# Substitutions in a minibinder against a Dickeya N-acetyltransferase

The target, an N-acetyltransferase from Dickeya: MFSIREIQPADSEQVIALHFAGLRESGSLSPDTSLDADLYAIAEHYPQHRARFLVAVTTEAEPEYVIGMGAIRLLSDSVCEIKRMRVAAGFRQGGIAQAILDQLFAFAQSIDGVRSMILDTAEAQTAAQRLYEKNGFVLDSRKDIGGIASLIYKKTLR

The starting 65-residue minibinder: NEKYFLIRMLFLLKIFEKKGKIKSAYLAVIRALGDPDAYEILQESKNDKEVYEKLIKFLEKEIKK

The two are predicted to dock like this:
């Protein structure tokens, strides 16, 4: 059992830990520390009038455990970017990633003028690619991000 | 590849120290490492500054391996 809510300052420790656990698991890492910049200052990079940063938390534990996350922000008047999609090992295939994505979707749809959503994911992340394709994202281009072969996916909203 | 992971963690610790958020940062790093030696630093240290300083040295040593 889990619930999804907006990130709070008290979640910082667990969000950062989840981020690094996922990086370690991936095996394809960049030494570029600028790739973590948004996590150093979440409120500055995800202001609520232009963004959402969501966490999935356990409902059966005290204290709550952060077991998933995902964020979205405006890049322009018409384009949103999805970032920081991750679900903790052991909690995957329980619908957490989909539930987060649905709420990020609702955010983008609530903003007049937004036409599309984009994201990037490593070429090696086949499970993430399948999730995005199932949700109407289409491969747009290939890009090197911090030395990691990556795919840019795009979804048209309106 | 492990070296790049450790470099990014080390940088995060230094950034959060400058922001006055040492404790949340070192707890996140220790949890992510999952290393008994890193947990030992937490248990044996007397305050947040000591945990931070020892954890920085721990990461620097691991990066050189």
């Amino acid at each position: 059992m889990f619930s999804i809510r907006e990130i709070q300052p008290a979640d910082s420790e667990q969000v950062i830990a989840l981020h690094f656990a996922g990086l370690r698991e991936s095996g394809s890492l960049s030494p570029d520390t600028s790739l973590d910049a948004d996590l150093y200052a979440i409120a500055e990079h995800y202001p609520q009038h232009r963004a959402r940063f969501l966490v999935a938390v356990t409902t059966e534990a005290e204290p709550e455990y952060v077991i998933g996350m995902g964020a979205i922000r405006l890049l322009s008047d018409s384009v949103c970017e999805i970032k920081r999609m991750r679900v903790a090992a052991g909690f995957r295939q329980g619908g957490i990633a989909q539930a987060i994505l649905d709420q990020l979707f609702a955010f983008a749809q609530s903003i007049d003028g937004v036409r599309s959503m984009i994201l990037d994911t490593a070429e090696a992340q086949t499970a993430a690619q399948r999730l995005y394709e199932k949700n109407g994202f289409v491969l747009d281009s290939r890009k090197d991000i911090g030395g990691i072969a990556s795919l840019i996916y795009k979804k048209t909203l309106r | 590849n492990e070296k790049y992971f450790l470099i990014r963690m080390l940088f995060l610790l230094k950034i959060f120290e400058k922001k006055g958020k040492i404790k949340s940062a070192y707890l996140a790093v220790i949890r992510a490492l999952g290393d008994p030696d890193a947990y030992e630093i937490l248990q044996e240290s007397k305050n947040d500054k000591e945990v931070y300083e020892k954890l920085i040295k721990f990461l620097e040593k691991e990066i050189k391996k």

The site spans a target helix bearing Glu13, Ile16, Phe20 and Arg24, the loop from Gly27 to Pro31, and nearby Asp36 and Tyr40. The binder meets it mainly through its first two helices. All structures and effects here are computational predictions for this interface, not measurements. Each variant is compared with the template, the best design so far.

## Tyr4→Ile

Is the Tyr4→Ile variant predicted to bind more or less avidly than the template? Less avidly. In the binder's first helix, Tyr4 lies against target Leu29, Ser30 and Pro31. Isoleucine loses Ser30, but other contacts also rearrange, leaving the cause uncertain.

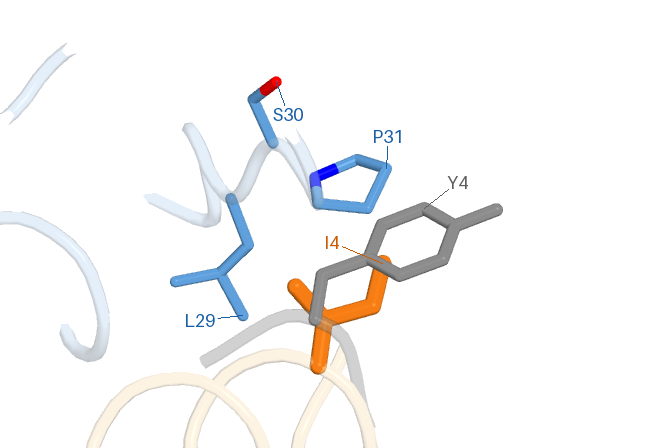
Tyr4→Ile beside target Leu29, Ser30 and Pro31, with the old side chain gray, the new one orange and target residues blue. Throughout, dashed lines are the polar contacts of just the one model drawn; a bond that most other predictions lack is treated as absent in the text.

## Ala32→Met

Is Ala32→Met expected to increase affinity? No, a decrease is expected. This second-helix position keeps its backbone hydrogen bond to target Arg24, and methionine adds packing against target Ala17 and Ala21. However, binder Leu27 and Ala28 lose target Glu13, suggesting that the bulk displaces its neighbours.

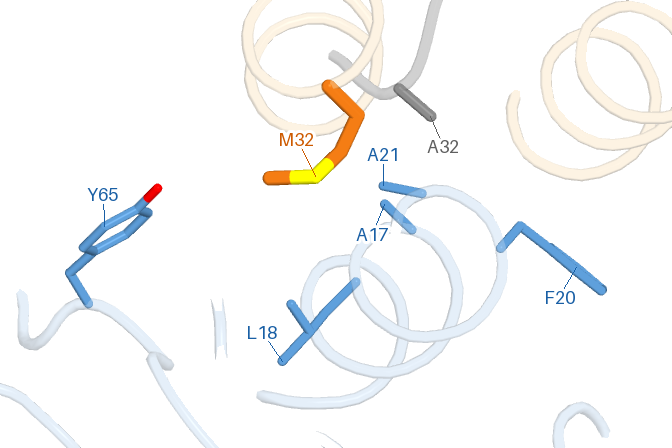
Ala32→Met near target Ala17, Phe20 and Ala21.

## Tyr4→Phe, Ala28→Asp, Ala32→Val and Leu33→Val

How do Tyr4→Phe, Ala28→Asp, Ala32→Val and Leu33→Val together affect the binder? It probably underperforms the template by far, and cannot be placed reliably. Aspartate may be repelled by target Glu13, which Ala28 touches, and valines suit helices poorly, but no substitution can be singled out.

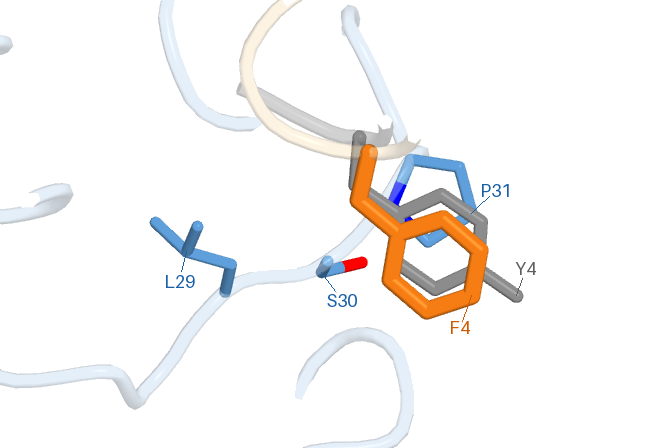
Tyr4→Phe beside target Leu29, Ser30 and Pro31.

## Tyr4→Ser

Does Tyr4→Ser make a better, worse or equivalent binder? A better one, by prediction, and it becomes the template. Serine touches only Leu29 of the target loop, while binder Arg8 gains target Phe20 and Leu29, and binder Phe5 gains target Ala21. The small side chain may let the helix settle differently, though some contacts are also lost.

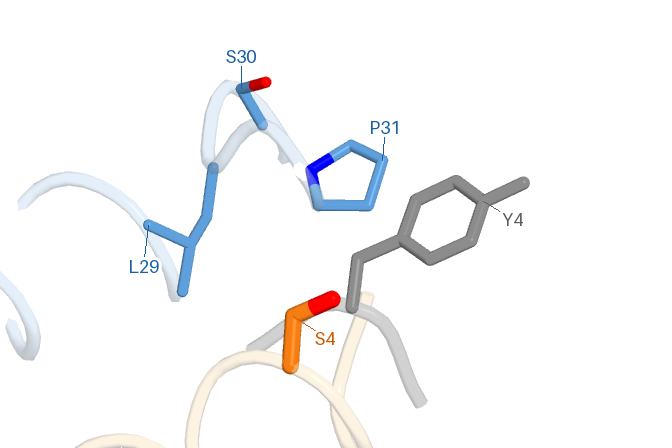
Tyr4→Ser beside target Leu29, Ser30 and Pro31.

## Glu2→Lys

What does Glu2→Lys do to binding? It is predicted to impair it severely. Glu2, at the start of the first helix, forms a salt bridge with target Arg24. Lysine finds no lasting partner and the binder shifts, plausibly because attraction has become repulsion.

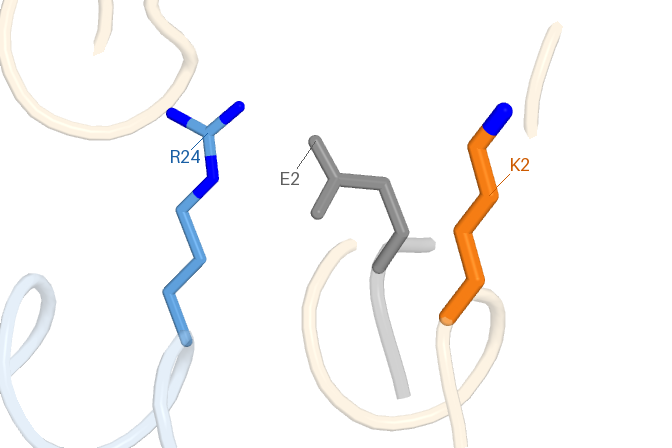
Glu2→Lys near target Arg24.

## Ala28→Asn

If Ala28→Asn is introduced, what happens to binding? Predicted binding falls sharply. Both side chains rest against target Glu13 and Gln14 from the second helix, and binder Leu12 loses target Glu13. Asparagine's greater size or weaker helix preference may matter, but the contacts explain little.

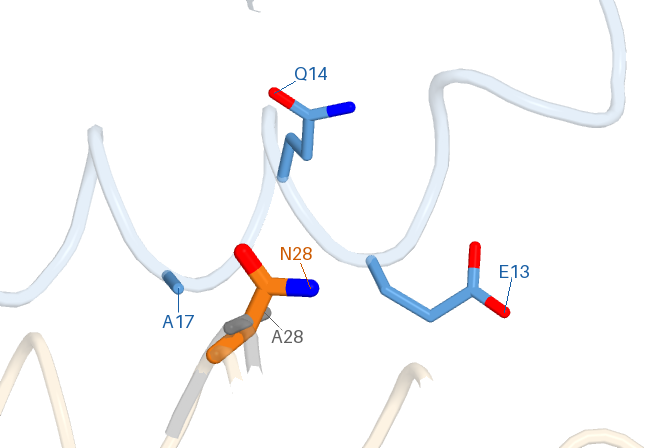
Ala28→Asn near target Glu13, Gln14 and Ala17.

## Arg8→Ser, Lys21→Ala, Ala32→Glu and Leu33→Met

Is the variant with Arg8→Ser, Lys21→Ala, Ala32→Glu and Leu33→Met predicted to bind more or less avidly? Far less avidly, with no dependable binding arrangement. It removes the salt bridges from binder Arg8 to target Asp36 and from binder Lys21 to target Glu13, and puts a charge where Ala32 meets target Ala17. Any of these could contribute.

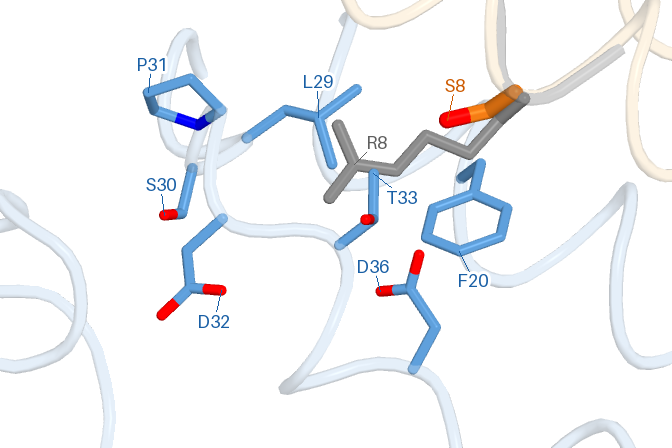
Arg8→Ser, with the variant laid onto the earlier pose, near target Phe20, Ser30 and Asp36.

## Arg31→Ile

Is Arg31→Ile expected to increase affinity? No, a large decrease is expected, and the binder's placement becomes uncertain. In this template, Arg31 extends from the second helix to target Tyr65. Short, branched isoleucine probably cannot replace that long, charged side chain.

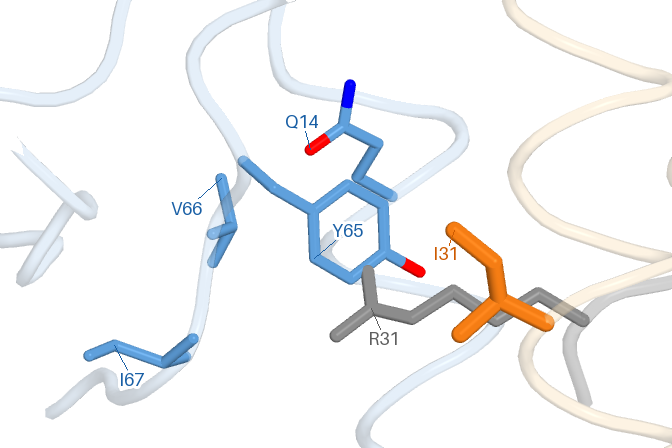
Arg31→Ile near target Gln14 and Tyr65.

## Lys21→Leu

How does Lys21→Leu affect the binder? It probably underperforms the template badly, with no convincing complex emerging. From the loop after the first helix, Lys21 pairs with target Glu13 and hydrogen-bonds to the backbone of target Pro9. Leucine's side chain can do neither, which likely explains the loss.

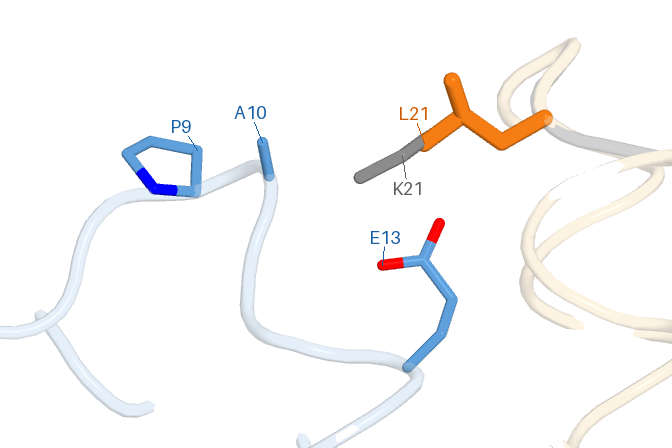
Lys21→Leu, with the variant laid onto the earlier pose, near target Pro9, Ala10 and Glu13.

## Arg8→Lys

Does Arg8→Lys make a better, worse or equivalent binder? A much worse one is predicted. From the first helix, lysine still reaches target Phe20, Asp36 and the Ser30 backbone, and adds a hydrogen bond to the target Asp32 backbone. It loses target Leu29, while binder Phe5 and Leu12 shed some packing. Keeping the charge appears insufficient in this template.

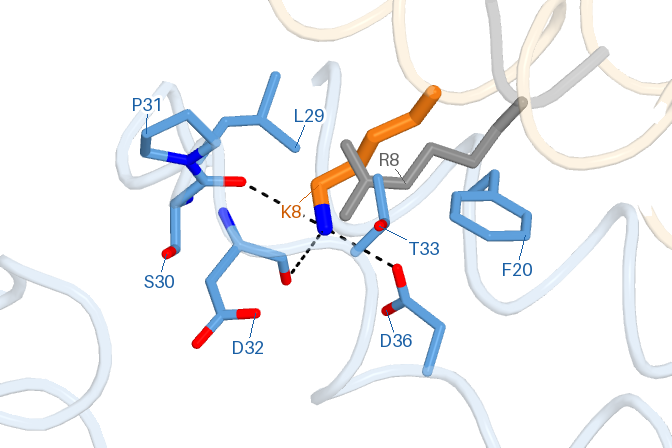
Arg8→Lys near target Phe20, Leu29, Ser30 and Asp36.

## Phe11→His

What does Phe11→His do to binding? It enhances predicted binding and gives the new template. Either ring packs from the first helix against target Tyr40. Binder Phe5 now reaches target Leu29, and binder Arg8 bonds to the target Asp32 backbone, so the smaller, more polar ring may help indirectly.

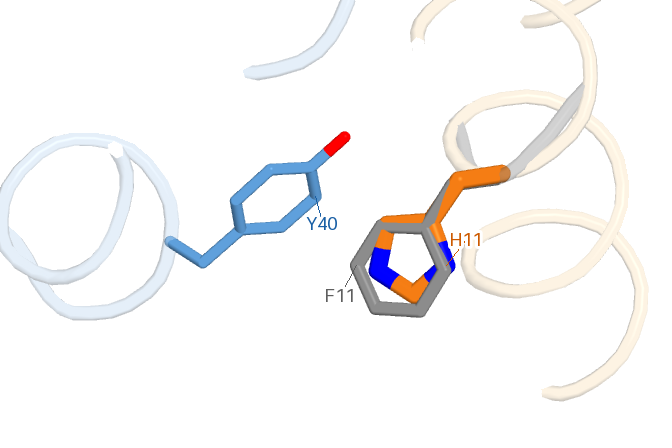
Phe11→His beside target Tyr40.

## Asn1→Gln

If Asn1→Gln is introduced, what happens to binding? It drops steeply in the prediction. At the binder's tip, Asn1 hydrogen-bonds to the backbones of target Arg24 and Leu29. Glutamine trades Arg24 for Gly27, and the contacts gained with His11 disappear. The extra methylene may disturb a close fit.

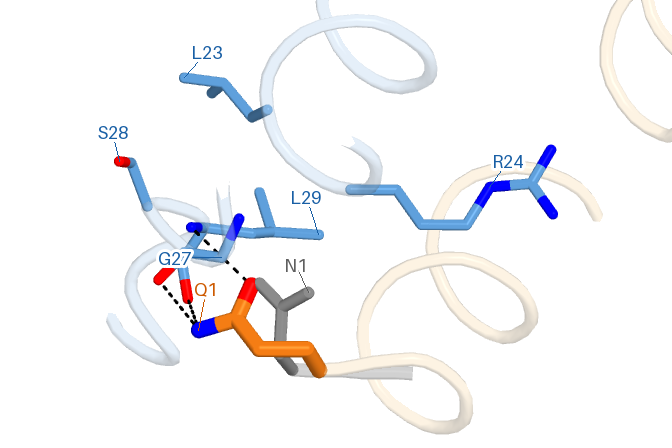
Asn1→Gln near target Arg24, Gly27 and Leu29.

## Ser24→Thr

Is the Ser24→Thr variant predicted to bind more or less avidly? Less avidly. Ser24, in the second helix, hydrogen-bonds to target Glu13, whereas threonine only packs against target Ser12 and Glu13. Binder Asn1 also loses its hold, and new packing elsewhere apparently fails to compensate.

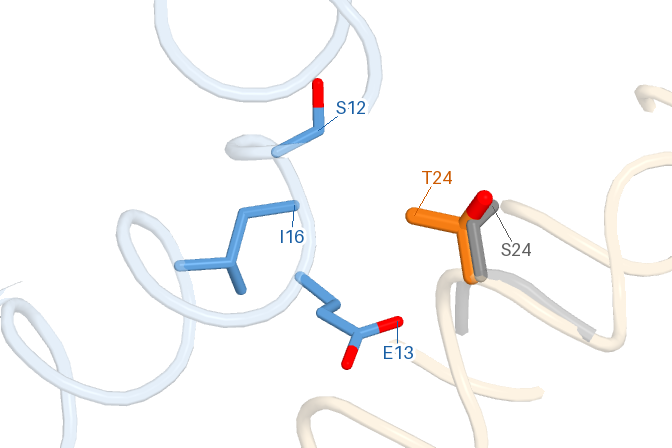
Ser24→Thr, with the old binder laid onto the new pose, near target Ser12, Glu13 and Ile16.

## Pro36→Glu

Is Pro36→Glu expected to increase affinity? No, a large decrease is expected. Neither residue consistently touches the target from this third-helix position, yet binder Asn1 loses its contacts. Proline's rigidity may support the binder's shape, though that is only an inference.

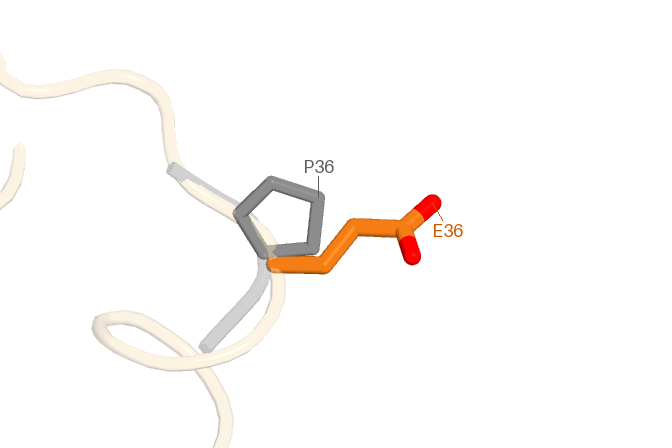
Pro36→Glu, with the old binder laid onto the new pose and no target residue close enough to draw.

## Leu27→Lys

How does Leu27→Lys affect the binder? It probably matches the template, which is retained. Neither side chain keeps contact with the target from this second-helix position, which may explain the tolerance. Binder Lys21 loses its bond to target Pro9 without evident cost.

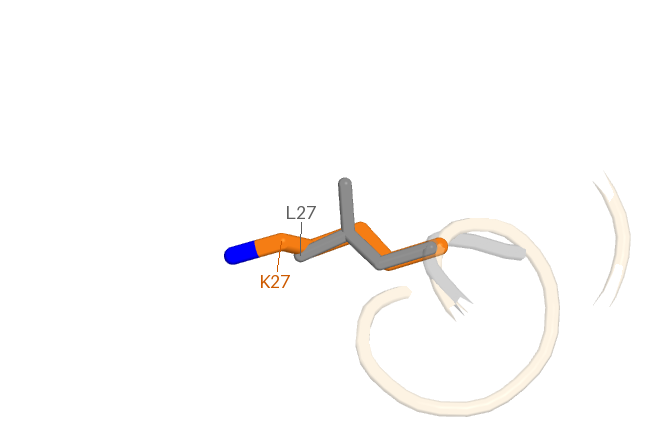
Leu27→Lys, with no target residue close enough to draw.

## Ser4→Ile, Arg8→Lys, Ile15→Val and Leu27→Lys

Do Ser4→Ile, Arg8→Lys, Ile15→Val and Leu27→Lys together make a better, worse or equivalent binder? A better one is predicted, and all are carried forward. Ile4 extends its packing from target Leu29 to Ser30 and Pro31. Lys8 keeps target Phe20, Leu29, Ser30 and Asp36, though not Asp32 or Thr33. Val15 still meets target Tyr40, and Lys27 stays clear.

Ile4 and Lys8 each fared worse alone in earlier templates, so their effects seem to depend on context. No single substitution can take the credit.

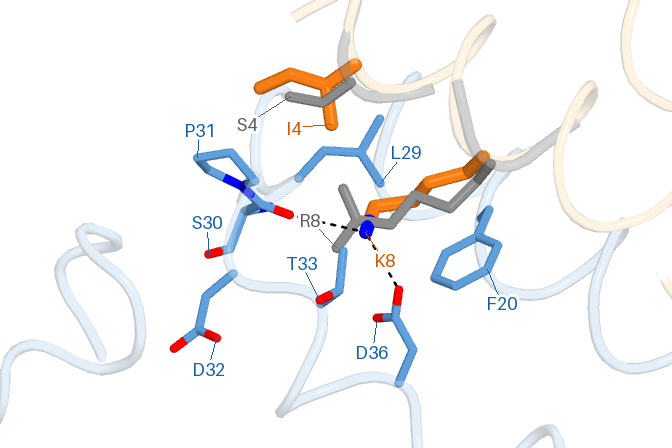
Arg8→Lys and Ser4→Ile near target Phe20, Leu29, Ser30, Pro31 and Asp36.

## The resulting design

This last variant is the best overall: NEKIFLIKMLHLLKVFEKKGKIKSAYKAVIRALGDPDAYEILQESKNDKEVYEKLIKFLEKEIKK

It differs from the start by Tyr4→Ile, Arg8→Lys, Phe11→His, Ile15→Val and Leu27→Lys. It is predicted to bind far better, with a confidently modelled interface.

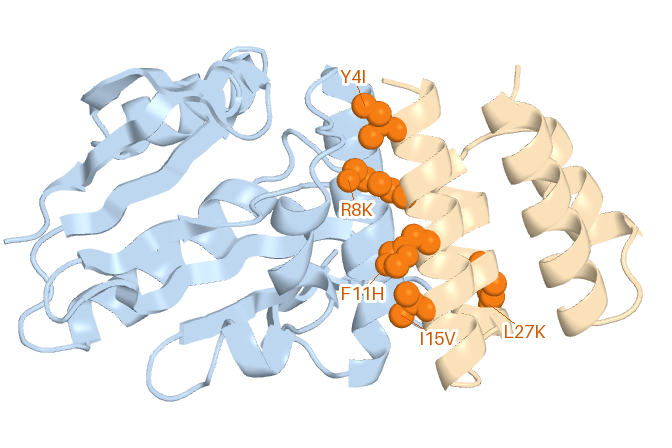
The whole final complex, with the target pale blue, the binder pale orange and side chains that differ from the start as orange spheres.

## What this target wants

The predictions favor complementary charges: binder Glu2 against target Arg24, Lys21 against target Glu13, and a positive side chain at binder position 8 against target Asp36. Among these, binder Phe5, Met9, Leu12 and Phe16 cover the target helix around Ile16 and Phe20, while His11 and Val15 meet target Tyr40. Binder positions 4 and 8 are best judged with their neighbours, with Ile4 and Lys8 serving in the best combination.

The predictions also favor keeping the binder's short, polar Asn1 and Ser24, small Ala28 and Ala32, long Arg31, and Pro36, even though the proline lies outside the interface. They argue against reversing or removing the paired charges and against enlarging those small residues, since added contacts do not reliably improve predicted binding.